Tuning a nanobody against a DUF2147 domain protein

How do you cover greasy side chains when they are mixed in with carboxylates? That is the problem at this site on a DUF2147 domain-containing protein from Alphaproteobacteria. Its strands carry isoleucines, valines and aromatic rings, while its loops carry acidic and small polar residues. In general, burying the first kind pays, and burying the second costs energy unless the binder replaces the water it displaces. Read every binding effect here as a prediction from computed structures, since none of it is measured.

The target sequence is: MKRITALALSLAFAPLSAIAQDATGLWQSAPSEETGAYITVQIGACQGAPEERCGVIRGVFNADGTPGAQDIVGEPIIWGMEPDGAGAWSGGTIWAPDQDKTYNSKMELSGADLEVSGCVLFICRAQTWTRVN

The starting nanobody is: QVQLQESGGGLVQAGGSLRLSCAASGNISRLAVMGWYRQAPGKEREFVASILNDGYTNYADSVKGRFTISRDNAKNTVYLQMNSLKPEDTAVYYCAVKNSAFDLFPEGDRYWGQGTQVTVSS

Predicted structure:
């Protein structure tokens, strides 16, 4: 009696890795038109609210790319960003550290860029932030 | 909420030097940009120099190499050392403070001093 060993060919479906439209990562703010200064922001899930996005200042830079004043590094800058469709978040808050003021905020991915808005009432101003990594 | 007091202006011969000072008081952001502007008779006010709180400086091309801006953050005071002065440097010099180094959202207010006259004779 020959035992026929059946080789089971398991078809593993590799999960389709959807490149999530997600703002998680390190971002650079648009350089100031007047000073050329900019910041870098680490965006990720908020603690205790994994669907929300929060951001922390990781770096401050002068126009020539040298490090600027470090006293705001590590401070929260973006919080409460709730998902609002694919690649978009709204209902959040942004802190403008140079003005020491907060604004209602939303953000939206556009290719490799992130459009970040600060709003007072019905008037919004957007900046384009670029992904660093 | 910011008050600015300039000093150090005056009359000087061409090739001479002056040092301007500006003391700021009131609610000044730790990230405020401080600077100097000037306005000659019949001209628009123009940028001269600015300095960030970490000491990073910017200069108008017309003053590079002759003027040096500096600040003392403990005193909220900005200085302008003006060397190799020319008659075309004659103007009212204004100190300025802006609580908006990064211009994120929206642009912050700019505060002005009352100005100090600098006159450079040939």
């Amino acid at each position: 009696m020959k035992r026929i060993t059946a080789l089971a060919l398991s078809l593993a479906f590799a999960p389709l890795s959807a490149i999530a439209q997600d703002a998680t990562g390190l971002w650079q703010s648009a350089p100031s038109e007047e000073t050329g200064a900019y910041i870098t922001v680490q965006i990720g899930a908020c603690q205790g609210a994994p669907e929300e996005r929060c951001g922390v200042i990781r770096g401050v830079f002068n126009a020539d790319g040298t490090p600027g004043a470090q006293d705001i590094v590590g401070e929260p800058i973006i919080w409460g960003m709730e998902p609002d469709g694919a690649g978009a978040w709204s209902g959040g808050t942004i802190w403008a550290p140079d003005q020491d003021k907060t604004y209602n905020s939303k953000m939206e991915l556009s290719g490799a860029d992130l459009e970040v808005s600060g709003c007072v009432l019905f008037i919004c101003r957007a900046q384009t932030w670029t992904r660093v990594n | 909420q910011v008050q600015l007091q300039e000093s150090g202006g005056g009359l000087v011969q061409a090739g001479g030097s002056l040092r301007l000072s500006c003391a700021a008081s009131g609610n000044i952001s730790r990230l405020a940009v401080m600077g100097w502007y000037r306005q000659a008779p019949g001209k628009e006010r123009e940028f001269v120099a600015s300095i960030l709180n970490d000491g990073y400086t910017n200069y108008a091309d017309s003053v590079k190499g002759r003027f040096t801006i500096s600040r003392d953050n403990a005193k909220n005071t900005v200085y302008l050392q003006m060397n190799s002065l020319k008659p075309e440097d004659t103007a009212v010099y204004y100190c300025a403070v802006k609580n908006s180094a990064f211009d994120l959202f929206p642009e912050g207010d700019r505060y002005w001093g009352q100005g100090t006259q600098v006159t450079v004779s040939s």

Residues are numbered sequentially along each chain, without an antibody numbering scheme. Each variant is compared with the baseline, meaning the best design so far, which at first is the starting nanobody.

Honestly, the Leu31Ser mutant looks like a step backward in the prediction. Leu31, in the binder's CDR1, rests against target Ile72, Pro97 and Asp98, and with serine the complex cannot be modeled reliably. Serine is short and polar, so it probably leaves that partly nonpolar patch uncovered. Leucine stays.

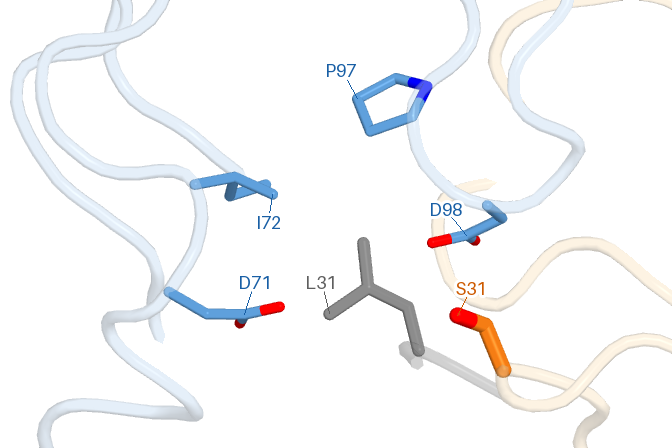
Leu31Ser is shown with the old side chain in gray, the new one in orange, and target Asp71, Ile72, Pro97 and Asp98 in blue. Here and below, any dashes link polar atoms that lie close in one sampled model; the text follows the consensus of the predictions, so the two can differ.

Introduce Phe105Asp in CDR3 and what you get is a decline in predicted binding. The binder's ring lies across the target's strands, touching Ile94, Tyr103, Val116 through Gly118 and Arg125 through Gln127, while its backbone hydrogen bonds to target Tyr103. The aspartate variant has no trustworthy placement. It likely pays twice, losing the ring's packing and bringing a charge onto a largely nonpolar surface.

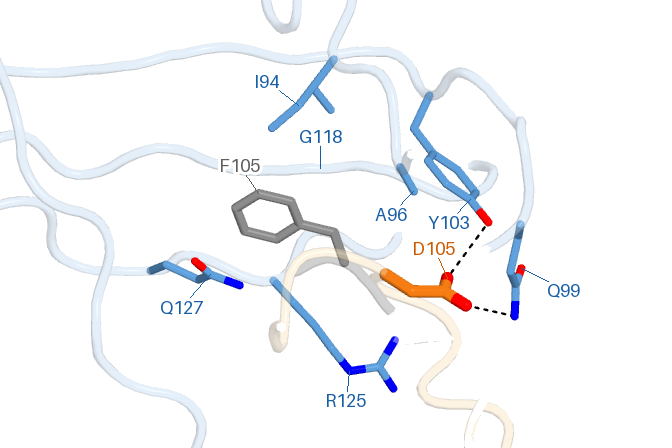
Phe105Asp is shown with target residues including Ile94, Tyr103, Gly118 and Arg125.

Due to Asp103His, the modeled interaction is undermined. The binder's Asp103, also in CDR3, sits against target Ser32 and hydrogen bonds to it, while its backbone bonds to target Asp98 and Gln127. A bulkier imidazole may not fit that arrangement, though the variant's binding mode is too uncertain to tell.

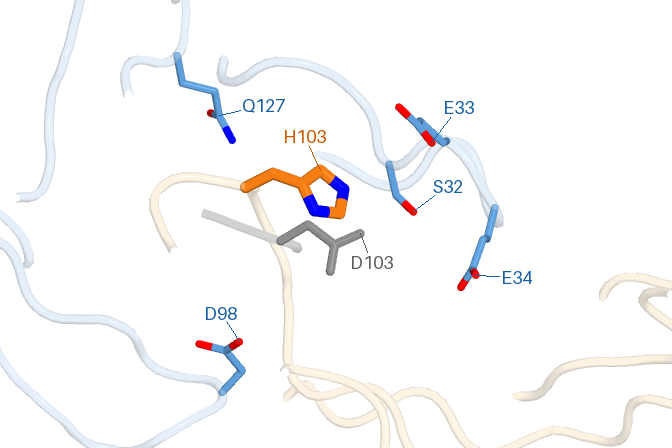
Asp103His is shown with target Ser32, Glu33, Glu34, Asp98 and Gln127.

Seemingly, the Tyr56Leu variant's predicted affinity is lower than the baseline's. Tyr56 in CDR2 leans on the target loop formed by Asn62, Ala63 and Asp64, and leucine yields no dependable structure of the complex. A flat ring with a hydroxyl plausibly suits this polar loop better than a branched hydrocarbon does.

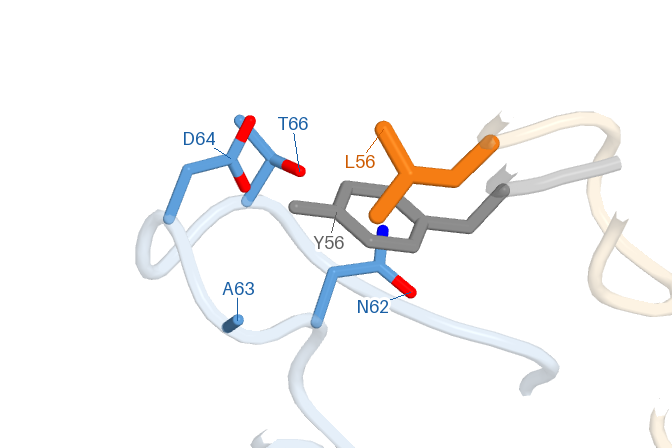
Tyr56Leu is shown with target Asn62, Ala63, Asp64 and Thr66.

The Leu104Tyr mutant, frankly, looks like a setback in the model. Leu104 in CDR3 contacts target Pro97, a simple pairing of nonpolar side chains. Tyrosine is longer and flatter and may be the wrong shape for the space, but there are no reliable new contacts to confirm that.

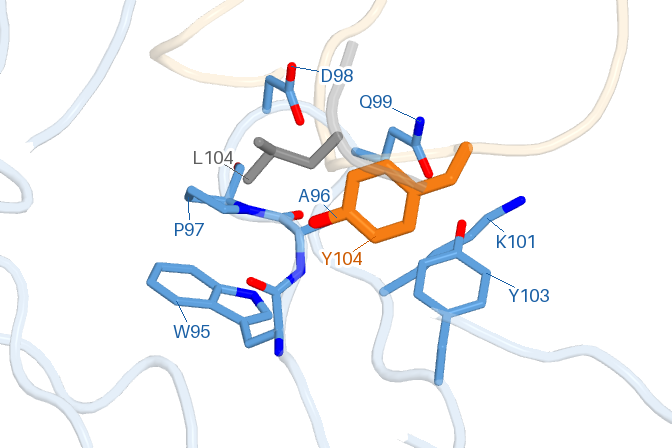
Leu104Tyr is laid onto the earlier design's pose, with target residues including Trp95, Ala96 and Pro97.

Put in Asp103Ser and you get weaker predicted binding, again without a well-defined complex. Serine is small and can hydrogen bond, so excess bulk cannot explain both mutations at this binder position. More likely, the contact with target Ser32 depends on aspartate's particular reach or charge.

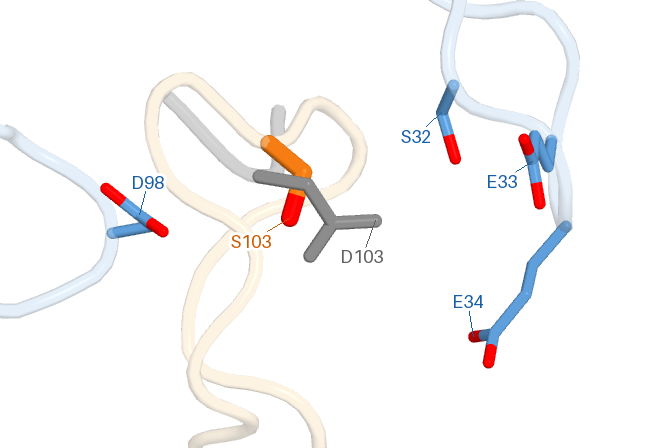
Asp103Ser is shown with target Ser32, Glu33, Glu34 and Asp98.

With Phe105His, the computed interaction is weakened, and the nanobody's placement becomes uncertain. Histidine keeps a flat ring at this binder position, but a smaller and more polar one. Taken with the aspartate result, this suggests that the surface around target Ile94 and Val116 wants a hydrophobic partner.

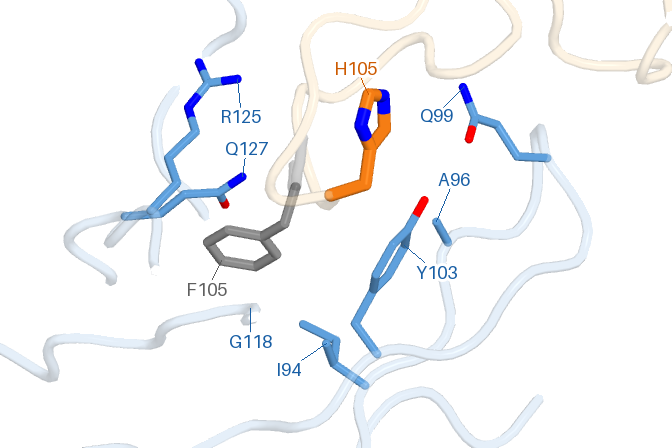
Phe105His is shown with target residues including Ile94, Ala96, Tyr103 and Gln127.

Apparently, the Leu104Ala variant's expected affinity falls below the baseline's. No clear binding mode emerges, but a lone methyl presumably covers less of target Pro97 than leucine does. Since both larger and smaller replacements lose, the position seems to favor a medium aliphatic side chain. The baseline is still the starting design.

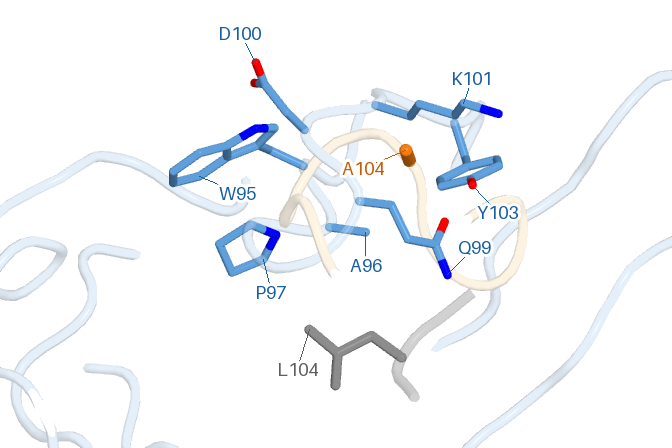
Leu104Ala is laid onto the earlier design's pose, with target residues including Ala96, Pro97 and Gln99.

Honestly, the Pro106Gly mutant looks like an improvement in predicted binding. Pro106 in CDR3 touches target Tyr103 and makes a backbone hydrogen bond to target Gln99. Glycine keeps the bond and gives up the packing, so the contacts do not explain the gain. Perhaps removing proline's constraint lets the loop settle more comfortably. Gly106 joins the baseline.

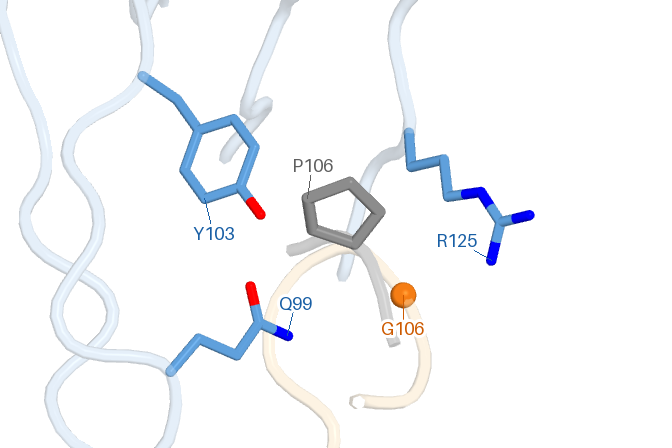
Pro106Gly is shown with target Gln99, Tyr103 and Arg125.

Introduce Phe105His on this new baseline and what you get is a steep decline in predicted binding. The binder's phenylalanine now covers target Ile94, Val116, Ser117, Gly118 and Gln127, whereas histidine once more gives no credible complex. Whatever freedom the neighboring glycine brings, it does not appear to make a polar ring acceptable here.

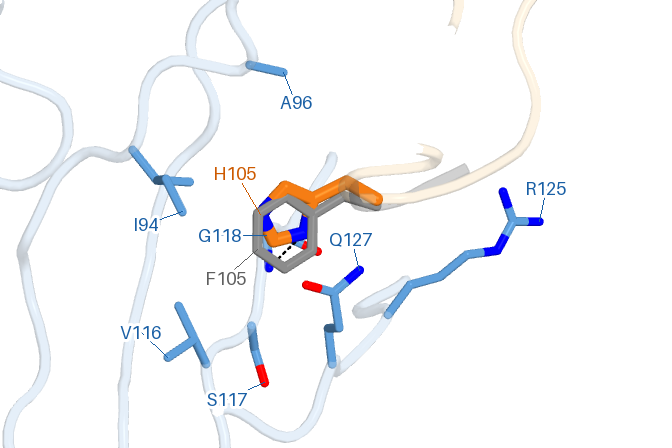
Phe105His is shown with target residues including Ile94, Val116, Ser117 and Gly118.

Due to Asp103Asn, the modeled interaction suffers. Asparagine is nearly the same shape as aspartate, and it keeps both the packing against target Ser32 and the backbone bonds to target Asp98 and Gln127. What goes is the hydrogen bond to Ser32, along with one between the binder's framework Tyr37 and target Glu34. A carboxylate is a stronger acceptor than an amide, and a need for that strong acceptor would fit the histidine and serine results too.

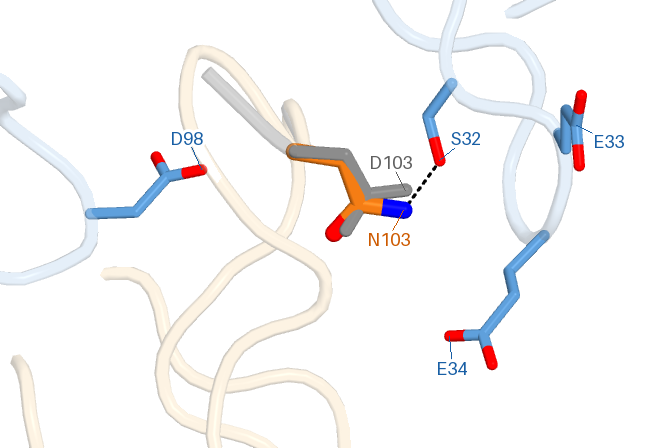
Asp103Asn is shown with target Ser32, Glu33, Glu34 and Asp98.

Seemingly, the Tyr56Gly variant's computed affinity is lower than that of the baseline, where the tyrosine lies against target Asn62 and Asp64. Glycine removes the side chain entirely, and the model no longer settles on a convincing arrangement. As leucine also falls short, the ring or its hydroxyl probably contributes something specific.

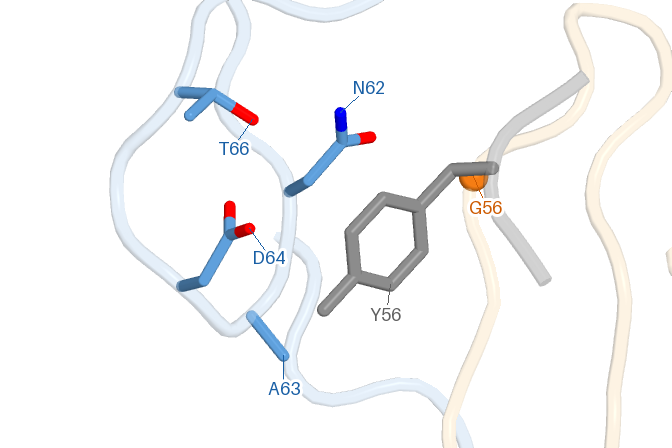
Tyr56Gly is shown with target Asn62, Ala63, Asp64 and Thr66.

The Asn99Arg mutant honestly looks like a wash in the prediction. Asn99 in CDR3 only grazes target Asp98 and Gln99, while arginine presses against both and forms a salt bridge with target Asp100. The binder's Arg30, Ser100 and Phe102 also gain packing. However, its Leu31 loses touch with target Asp98, and its Val33 and Leu52 come away from target Thr35. The gains and losses may cancel, and the baseline keeps asparagine.

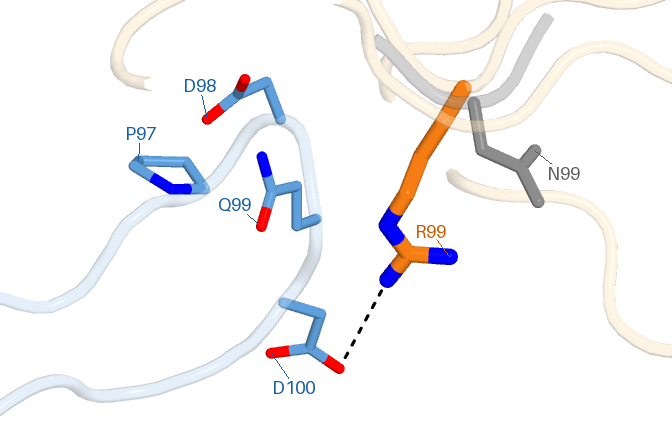
Asn99Arg is shown with target Pro97, Asp98, Gln99 and Asp100.

Make the Asp54Ser mutation and you get an improvement in predicted binding. Asp54 in CDR2 sits on target Gly68 and Ala69 and hydrogen bonds to the Ala69 backbone. Serine still touches both but bonds to target Asn62 instead, and the binder's Tyr56 picks up target Ala63. Elsewhere, target Glu34 loses its bond to binder Tyr37 and ends up near the like charge of binder Asp103. A small neutral hydroxyl may suit this acidic loop well enough to outweigh those costs. Ser54 is carried forward with Gly106.

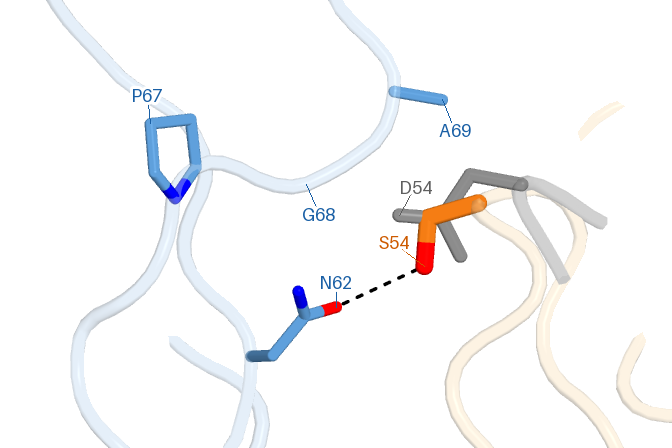
Asp54Ser is shown with target Asn62, Pro67, Gly68 and Ala69.

Owing to Gly108Pro, the predicted interaction is undermined. Gly108 in CDR3 only brushes target Gln99, and proline makes no consistent contact, so the effect is probably indirect, through the loop's shape. Binder Leu52 leaves target Thr35, and binder Ser100 loses a hydrogen bond to target Asp98. Binder Ala101 gains a backbone bond to target Ser32, and binder Asp103 is no longer close to target Glu34, but that seems too little to compensate. Glycine stays.

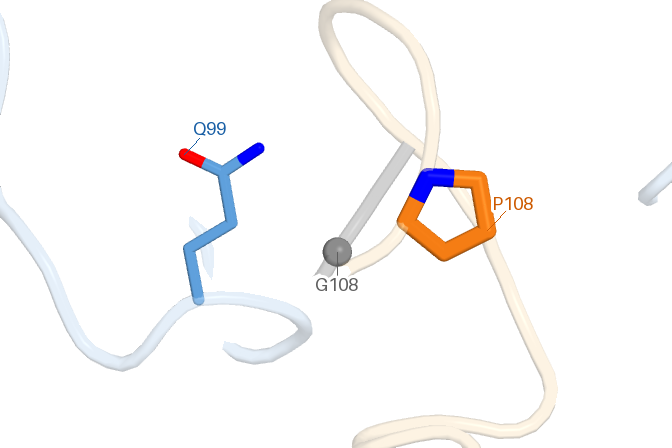
Gly108Pro is shown with target Gln99.

Seemingly, the Leu31Trp variant's predicted affinity is far higher than the baseline's. Leucine touches target Ile72, Pro97 and Asp98. Tryptophan keeps Ile72 and Asp98, gives up Pro97, and reaches Val60 and Ala69. Meanwhile the binder's Phe102 takes up target Pro97 as its Leu104 lets go, its Phe105 gains target Arg125, and its Ser54 loses target Ala69. Binder Ser100 trades its hydrogen bond with target Asp98 for packing against target Gln99. The likeliest reason for the gain is that the broad indole covers nonpolar surface beyond leucine's reach, which also fits the loss with serine. Trp31 joins the baseline.

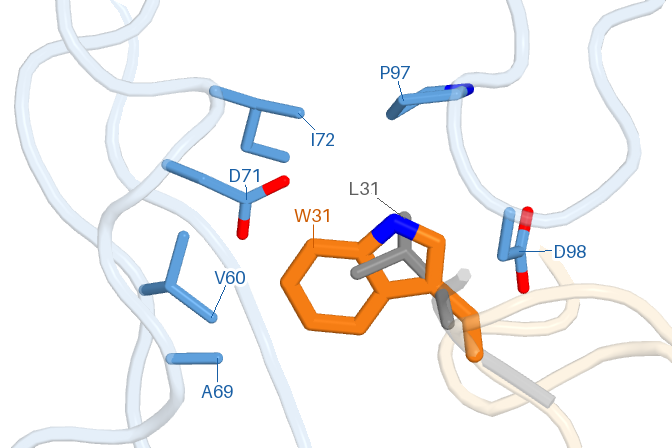
Leu31Trp is shown with target residues including Val60, Ala69, Ile72 and Asp98.

Honestly, the Ser100Asn mutant looks like a step backward in the model. Ser100 in CDR3 fits against target Asp98 and Gln99, and asparagine holds on to Asp98 alone. Binder Phe105 also loses target Arg125. Some like-charge pairings disappear, binder Asp103 with target Asp98 and binder Glu107 with target Glu34, so the lost packing may matter more than that relief. Serine stays.

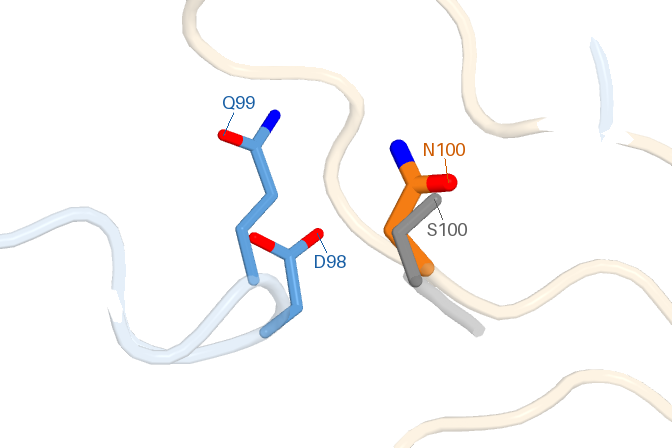
Ser100Asn is shown with target Asp98 and Gln99.

The best design overall combines Leu31Trp, Asp54Ser and Pro106Gly. It is predicted to bind far better than the starting nanobody, and its interface is modeled with confidence.

Its sequence is: QVQLQESGGGLVQAGGSLRLSCAASGNISRWAVMGWYRQAPGKEREFVASILNSGYTNYADSVKGRFTISRDNAKNTVYLQMNSLKPEDTAVYYCAVKNSAFDLFGEGDRYWGQGTQVTVSS

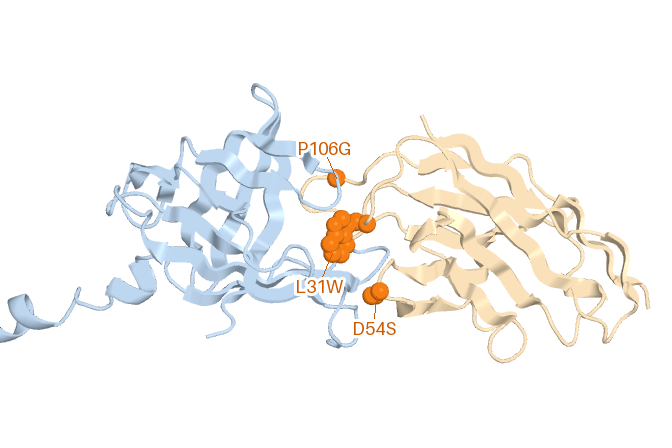
The whole final complex is shown with the target in pale blue, the binder in pale orange, and the side chains that differ from the start as orange spheres.

So what does this target want? The predictions favor large hydrophobic rings on its nonpolar patches, with the binder's Trp31 over target Val60, Ala69 and Ile72, and its Phe105 over target Ile94 and Val116. They also favor tyrosine at binder position 56 against the target's Asn62 loop, a medium aliphatic side chain at 104, and aspartate at 103 to hydrogen bond with target Ser32. Between these anchors, small residues do best in the binder, namely serine at 54 and 100 and glycine at 106 and 108.

Other modeled contacts look worth keeping, although no variant tests them directly. Binder Phe102 lies on target Ala37 through Ile39 and Val60, binder Arg30 forms a salt bridge with target Asp71, and binder Lys98 and Arg110 both pair with target Glu34.

On the binder, the predictions argue against polar replacements at 31 and 105, losing the ring at 56 or the carboxylate at 103, resizing 104, enlarging 100, and placing proline at 106 or 108. They show no net reward for an extra salt bridge from position 99 either. What they favor is covering the nonpolar patches well while keeping the particular polar contacts that hold CDR3 against the target.